# Substitutions in a minibinder against a gamma-glutamyl-gamma-aminobutyrate hydrolase family protein

The target is a gamma-glutamyl-gamma-aminobutyrate hydrolase family protein from an Acidimicrobiia bacterium.

Target sequence: MNPVIGITSQRRDVATSYGAQPATTVTLTYSDAVISAGGIPVVLPILDPDAIPTVLSRLDGVVMTGGGDVEPARYNGAGHEAVYGVDPARDACELAIARYVAEHKIPVLAICRGIQVLNVALGGDLVADIPSQIDGGFEHFVTGDGNATRAHQSIDLADGCRLAGLFGTTSLKVNSLHHQAVATPAPGLHPVAWSEDGVVEALEPDDTDWPLLAVQWHPENLVATEPAARTLFGELVAAAGSRVGKL

Starting minibinder: RPVRYDDLTKKQQIAFRRAARGFIDQRGIDPGEITYDETLVIFATMPAEQLDADAQAVQRMLHAR

Modelled complex:
Amino acid sequence: MNPVIGITSQRRDVATSYGAQPATTVTLTYSDAVISAGGIPVVLPILDPDAIPTVLSRLDGVVMTGGGDVEPARYNGAGHEAVYGVDPARDACELAIARYVAEHKIPVLAICRGIQVLNVALGGDLVADIPSQIDGGFEHFVTGDGNATRAHQSIDLADGCRLAGLFGTTSLKVNSLHHQAVATPAPGLHPVAWSEDGVVEALEPDDTDWPLLAVQWHPENLVATEPAARTLFGELVAAAGSRVGKL
Amino acid sequence: RPVRYDDLTKKQQIAFRRAARGFIDQRGIDPGEITYDETLVIFATMPAEQLDADAQAVQRMLHAR
Repeated sequence: MNPVIGITSQRRDVATSYGAQPATTVTLTYSDAVISAGGIPVVLPILDPDAIPTVLSRLDGVVMTGGGDVEPARYNGAGHEAVYGVDPARDACELAIARYVAEHKIPVLAICRGIQVLNVALGGDLVADIPSQIDGGFEHFVTGDGNATRAHQSIDLADGCRLAGLFGTTSLKVNSLHHQAVATPAPGLHPVAWSEDGVVEALEPDDTDWPLLAVQWHPENLVATEPAARTLFGELVAAAGSRVGKL
Repeated sequence: RPVRYDDLTKKQQIAFRRAARGFIDQRGIDPGEITYDETLVIFATMPAEQLDADAQAVQRMLHAR
């Protein structure tokens, strides 16, 4: 039986024949990547935190998707003028998702915003704006030249980390579409990948029984060309599939 | 010549990046298909009522230069 994978969403106004309407949205790249890996995707609307245990108890795994910035107060941040796209209802929902999946060891692939929400939920904090707050930090929101779907930024992974074993290498290229990053990793998480300017690009759990994959880049945009991207979604679905017999 | 991203001060770059990301997201633009320099031209020339508040602030900054 194919595992059911919840995919988090964002609200956007979309054009309809009746005018602009607020909608639950996620780009097709996430659901297509889950399907291609053998999972059954279900898009999760932004829900009241109280509903999260009910919904997530029926899922085999979760993809936490990219999006706007987490409200700085959630990690005791001072705020920053570069902060954009804050949705407090999404933050409340996804922080609850992150806590639930950590508590119950639910398979998770946390992508871009997703690694940041996960880190904040478990007690870590964020760099609010890499170009202004990291000495020697370069641009990680890399626009133009097809860079959203191209592996162009070098990262190094720690020897012996799970991701390096899965990828078969400690060095690879990824895309980059973010301006924030993990600063203090949460208790129970540790960094395992870095860009050349020292920005954290991946976290792993101290608890090796939690099938967590957490990355700062956008593997959903790289599935067509990059084996590492397919491996991330394949491992999520494989871990979720091991749980199907336990419901 | 049009103002380029590298012509901006660090503070102006911060304000611009916030506005640009909102614009790209709300319009559904693939960020791989538009540069910051192209977005600056758009902000300088588009009617203000077609821009959100962050982009309007950048437009005012560009027009004051």

All structures and binding effects described here are predicted by computer, and none has been measured.

## Tyr36Phe

Can Tyr36, in the binder's second helix, become phenylalanine? This candidate ranks far lower than the starting design. The tyrosine rests against target Phe141, whereas the variant cannot be placed reliably on the target. Only a hydroxyl is removed, which suggests that it matters, although the starting contacts do not show why.

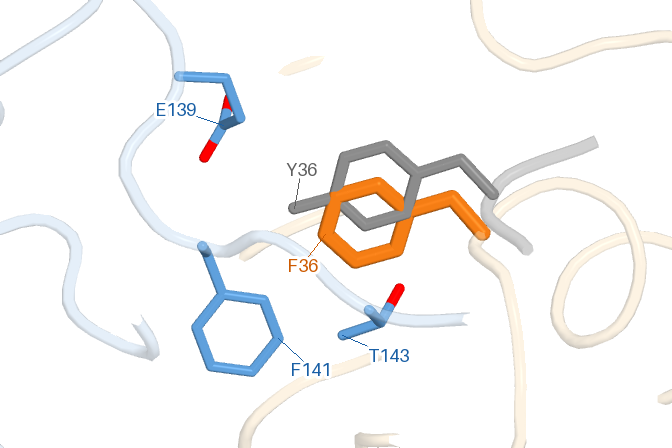
Tyr36Phe, with the old side chain in gray, the new one in orange and target Glu139, Phe141 and Thr143 in blue. In every panel, a dashed line is a polar contact in that particular model; the text follows the consensus of the predictions, so the two can differ.

## Gly32Gln

What does glutamine do in place of Gly32, in the binder's loop? The predicted effect is strongly negative. The glycine backbone hydrogen-bonds to the backbones of target Asp145 and Gly146, and with glutamine no dependable complex emerges. This close approach may need glycine's small size or its freedom to adopt unusual backbone angles.

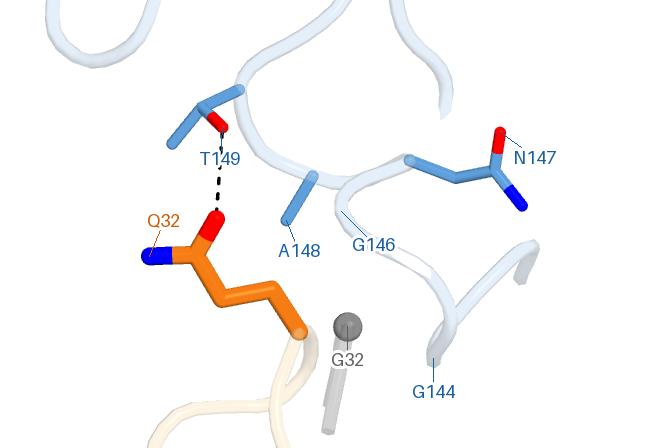
Gly32Gln with target Gly144, Gly146, Asn147, Ala148 and Thr149.

## Ile24Ser + Arg27Tyr

How does the binder's first helix take Ile24Ser + Arg27Tyr? The pair ranks much lower, and its position on the target becomes uncertain. Beforehand, Ile24 only grazes target Phe141 and Arg27 has no lasting partner. Serine gives up hydrophobic surface and is a poor helix former, but either substitution could be responsible.

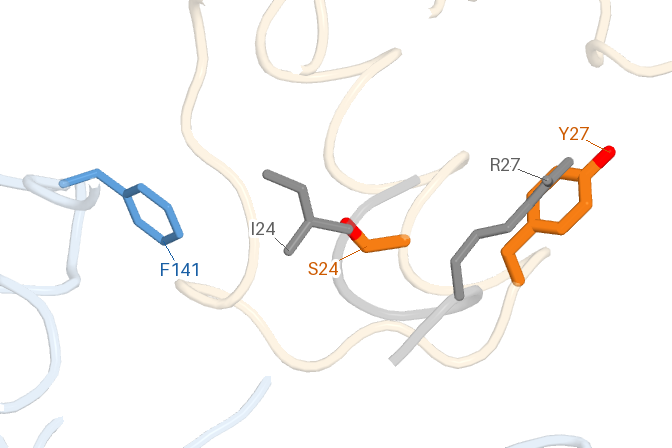
Ile24Ser + Arg27Tyr with target Phe141.

## Lys11His + Tyr36Val

What happens with Lys11His in the first helix and Tyr36Val in the second? The candidate ranks lower. The salt bridge from binder Lys11 to target Glu81 becomes a hydrogen bond. Valine merely brushes target Thr143, and both it and binder Pro31 are left without packing against target Phe141.

New links elsewhere, including salt bridges from binder Arg17 to target Glu139 and binder Asp25 to target Arg12, do not compensate. Uncovering Phe141 is a plausible cost, though the substitutions' effects cannot be separated.

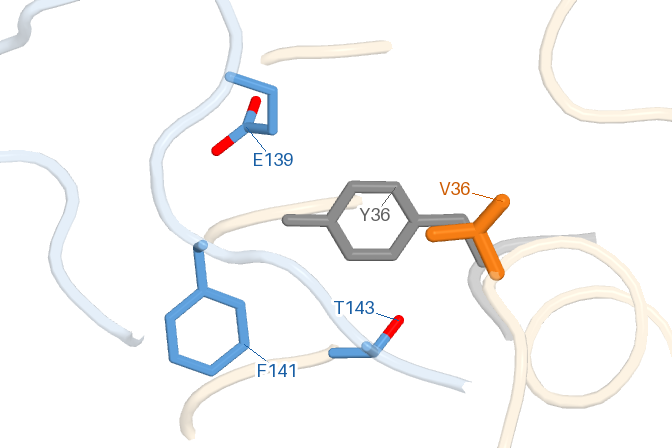
Tyr36Val with target Glu139, Phe141 and Thr143.

## Arg21Ile

Can isoleucine stand in for Arg21 in the binder's first helix? It ranks far lower, with no clear binding arrangement. Arginine lies against target Tyr84, Phe141 and His179 and hydrogen-bonds to that histidine. A short, branched side chain probably cannot meet these rings as arginine's long chain and flat tip do.

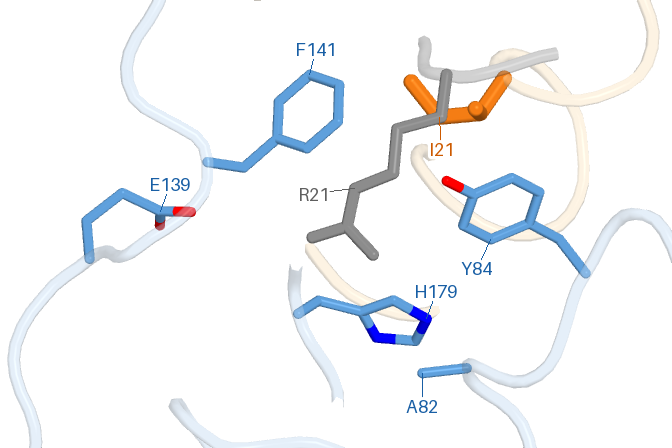
Arg21Ile with target Ala82, Tyr84, Glu139, Phe141 and His179.

## Thr35Ala

Does trimming the binder's loop residue Thr35 to alanine matter? The ranking is essentially unchanged, and the substitution is not kept. Both residues only skim target Thr143 and Gly144. Binder Ile34 gains a backbone hydrogen bond to target Thr143, while binder Arg18 and Pro31 lose their packing against target Ala82 and Phe141, respectively. Threonine's hydroxyl appears dispensable.

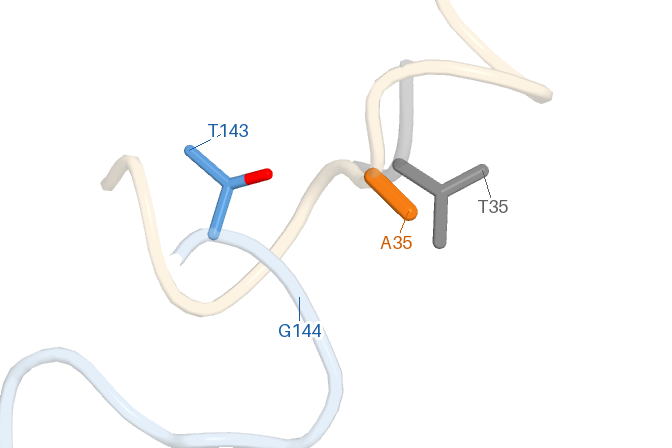
Thr35Ala with target Thr143 and Gly144.

## Thr35Gly

And if binder Thr35 becomes glycine? The predicted effect is large and negative, leaving the complex poorly defined. Threonine's faint contacts with target Thr143 and Gly144 do not explain this. Since alanine is tolerated, glycine may make the loop too flexible to hold its shape.

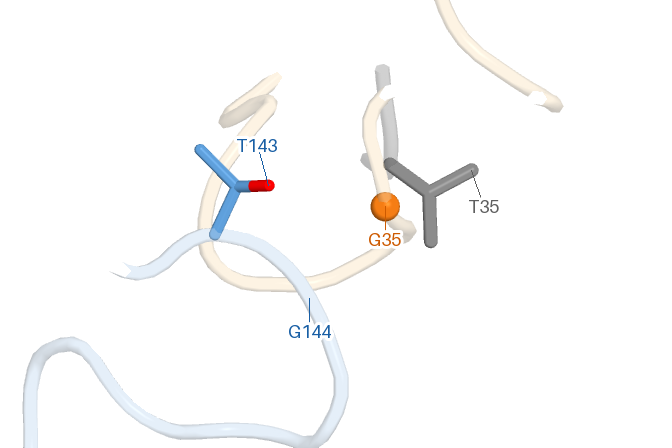
Thr35Gly, overlaid on the earlier design's pose, with target Thr143 and Gly144.

## Arg17Tyr + Gly28Gln

What comes of pairing Arg17Tyr in the first helix with Gly28Gln in the loop? This candidate ranks far lower and finds no convincing placement. Binder Arg17 normally forms a salt bridge with target Asp129 and leans on Pro131, while binder Gly28 just reaches target Arg12. Tyrosine cannot supply the positive charge, a likely cost, but replacing the glycine could also disturb the loop.

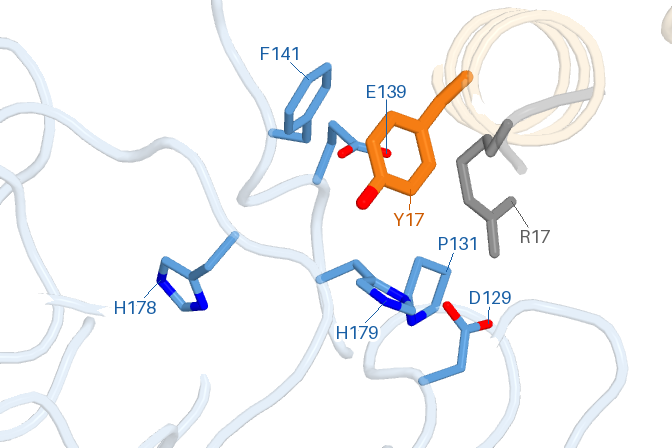
Arg17Tyr with target residues including Asp129, Pro131 and Glu139.

## Ile14Arg + Arg17His

How do Ile14Arg + Arg17His fare, a turn apart on the first helix? Together they have a strongly negative predicted effect. Binder Ile14 originally nestles against target His80, Glu81, Ala82 and Ser132, but the variant's contacts cannot be assigned reliably. Arginine may fit that patch poorly, and the shorter, mostly neutral histidine is unlikely to preserve the salt bridge to target Asp129.

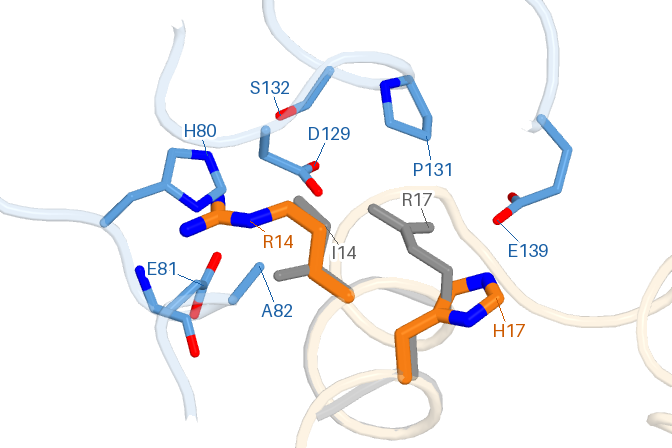
Ile14Arg + Arg17His, overlaid on the earlier design's pose, with target residues including His80, Glu81, Ala82, Asp129 and Pro131.

## Tyr36His

Could histidine, another polar ring, serve in place of binder Tyr36? The candidate ranks much lower. Tyrosine's contact with target Phe141 gives way to an uncertain interface. Taken with the phenylalanine result, this suggests that an aromatic ring alone is insufficient here.

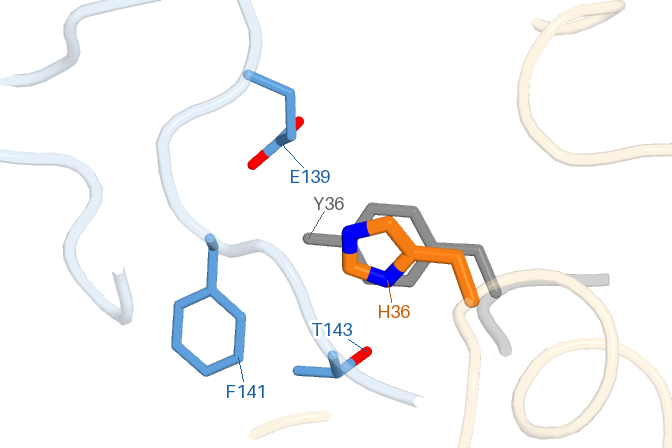
Tyr36His with target Glu139, Phe141 and Thr143.

## Lys11Glu

What does reversing a charge in the first helix with Lys11Glu do? It ranks higher and replaces the starting sequence as the working design. The salt bridge to target Glu81 disappears, and the glutamate finds no regular partner. Elsewhere, binder Asp25 gains a salt bridge with target Arg12.

The helix may settle more favorably, but that bridge also appears with Lys11His + Tyr36Val, so the contacts do not fully explain the gain.

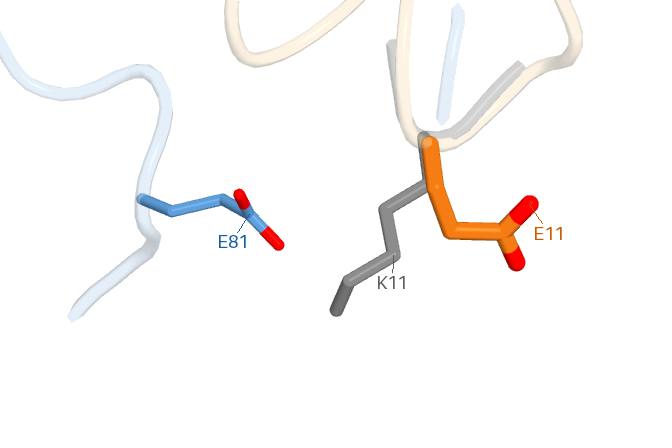
Lys11Glu with target Glu81.

## Arg21His + Glu33Pro

How does the working design respond to Arg21His in the first helix plus Glu33Pro in the loop? The predicted effect is roughly neutral, so neither is carried forward. Histidine still sits against target Tyr84, Phe141 and His179, though without arginine's hydrogen bond. Proline lightly meets target Thr143, where glutamate had no consistent contact.

Binder Pro31 and Gly32 lose their backbone hydrogen bonds to the target, while binder Asp25 gains a hydrogen bond to target Gln10 and binder Thr35 settles against target Gly144. These gains and losses may cancel.

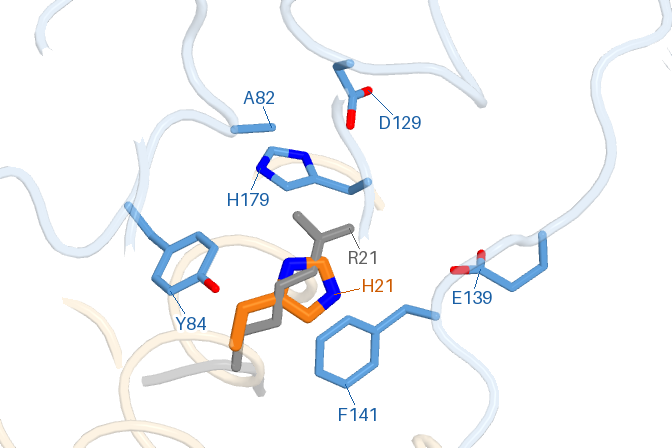
Arg21His with target residues including Tyr84, Phe141 and His179.

## Gly22Asn

What if Gly22 in the binder's first helix becomes asparagine? The predicted effect is positive, and Gly22Asn joins Lys11Glu in the working design. Glycine hardly reaches target Tyr84, whereas asparagine lies against it, plausibly filling unused space.

The surroundings shift too. Binder Arg17 gains a salt bridge to target Glu139, and binder Arg18 and Asp25 hydrogen-bond to the target's Val83 backbone and Gln10, respectively. Binder Ile14 loses contact with target Ser132, and binder Tyr36 loses a hydrogen bond to target Glu139 present in the preceding working design.

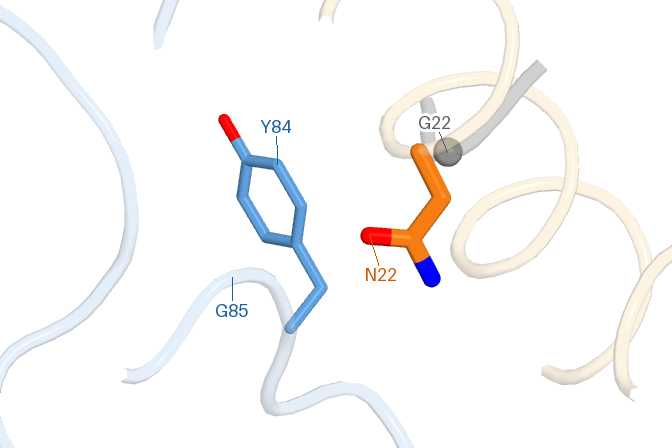
Gly22Asn with target Tyr84 and Gly85.

## Gly32Tyr

Is there a place for tyrosine at binder Gly32? This candidate ranks far below the working design. Glycine's backbone pairing with target Asp145 and Gly146 is replaced by no trustworthy arrangement. As with glutamine, a large side chain seems incompatible with the loop's close fit.

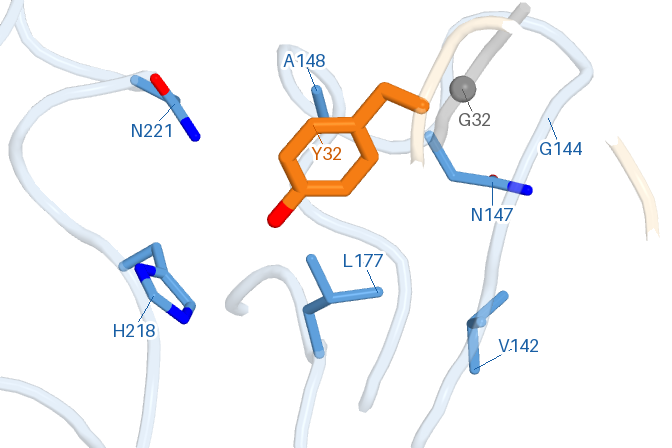
Gly32Tyr with target residues including Gly144, Asn147, Ala148 and Leu177.

## Arg21Trp

How does tryptophan compare with binder Arg21? It ranks lower. The ring keeps contact with target Tyr84, Phe141 and His179, but lacks arginine's hydrogen bonds to His179 and the target's Ala82 backbone. Binder Tyr5 now engages target Glu139, while binder Tyr36 comes away from Phe141. Tryptophan may be too bulky to share that surface.

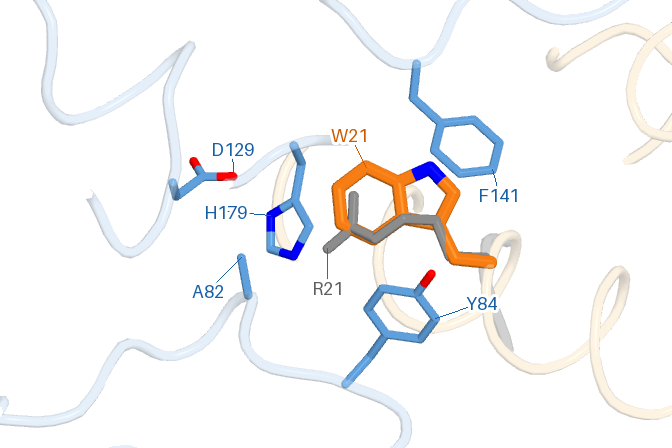
Arg21Trp with target Ala82, Tyr84, Asp129, Phe141 and His179.

## Arg17Leu + Ile34Val

What follows from Arg17Leu in the first helix together with Ile34Val in the loop? The predicted effect is sharply negative. Leucine abandons arginine's salt bridges with target Asp129 and Glu139 and its contact with Pro131. Valine keeps the backbone hydrogen bond to target Gly144 and adds one to Thr143.

Binder Arg21 trades its bond to target Ala82 for a salt bridge with Glu139, and binder Tyr36 leaves target Phe141. Losing Arg17's charge looks costly, but valine may contribute too.

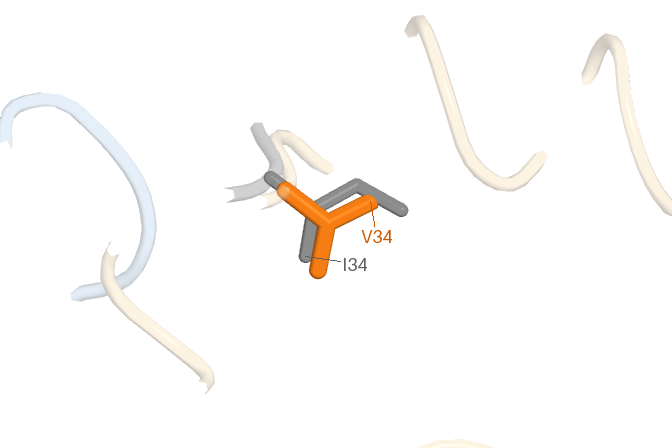
Ile34Val, with no target residue near enough to be drawn.

## Ile34Thr

Can threonine replace binder Ile34 with nothing else changed? The candidate ranks much lower. The backbone still bonds to target Gly144 and now also to Thr143. Binder Tyr36 gains contact with target Glu139, and binder Arg18 loses its bond to target Val83. These modest shifts hardly explain the drop. Perhaps isoleucine's hydrophobic bulk, which valine also reduces, supports the loop from within.

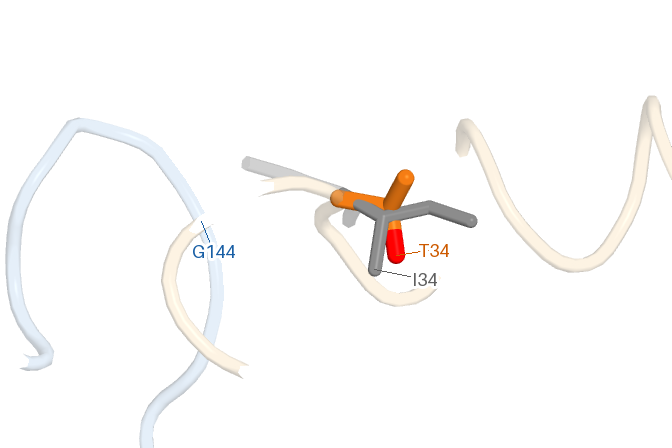
Ile34Thr with target Gly144.

## Arg21Tyr + Glu38Gln

Where does Arg21Tyr land when combined with Glu38Gln in the second helix? The pair ranks higher, and both enter the working design. Tyrosine fits against target Tyr84, Phe141 and His179 without arginine's hydrogen bonds, while binder position 38 has no persistent target contact before or after.

Binder Tyr36 regains its hydrogen bond to target Glu139 as binder Arg17 loses its bridge to that residue, and binder Glu11 now lies near the like-charged target Glu81. A flat ring smaller than tryptophan's may suit this aromatic patch, but removing the charge at position 38 could also help.

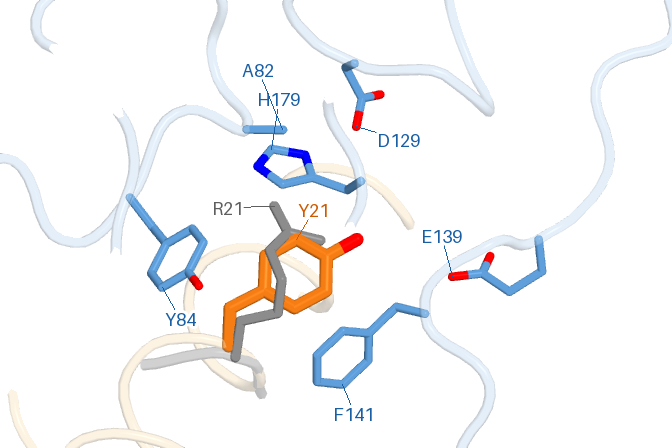
Arg21Tyr with target residues including Tyr84, Glu139, Phe141 and His179.

## Lys11Glu + Arg21Tyr + Gly22Asn + Glu38Gln

The best design overall carries these four substitutions. It ranks far higher than the start, and its interface is predicted with confidence.

Final sequence: RPVRYDDLTKEQQIAFRRAAYNFIDQRGIDPGEITYDQTLVIFATMPAEQLDADAQAVQRMLHAR

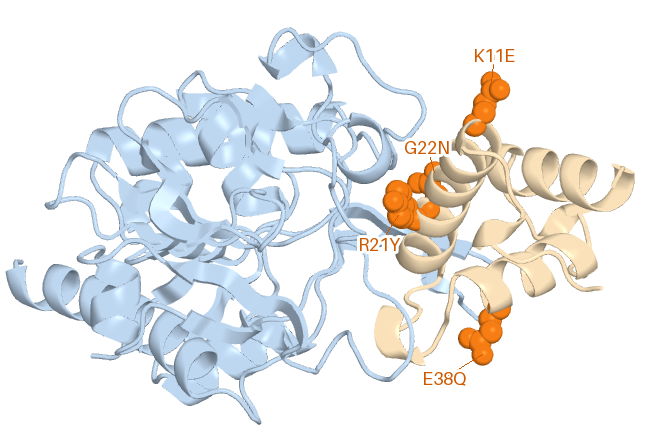
The final complex, with the target in pale blue, the binder in pale orange and side chains that differ from the start as orange spheres.

## What this target wants from a binder

Along the binder's first helix, the predictions favor hydrophobic Ile14 against target His80 to Ala82 and positively charged Arg17 beside target Asp129, although both are tested only in paired substitutions. Position 21 seems to need a flat side chain against target Tyr84, Phe141 and His179. Arginine serves, as do histidine and tyrosine in their respective pairs, while isoleucine and tryptophan rank lower. Binder Asn22 extends the contact with target Tyr84, binder Ile24 meets target Phe141, and binder Asp25 hydrogen-bonds to target Gln10.

The binder's loop holds target Thr143 to Gly146 through backbone hydrogen bonds. Here the predictions favor keeping Gly32 and Ile34 and avoiding glycine at position 35. Just beyond, Tyr36 is preferred against target Glu139 and Phe141, and even similar rings rank far lower. Not every attractive contact needs preserving, however: at binder position 11, the predictions prefer glutamate to a lysine that forms a salt bridge.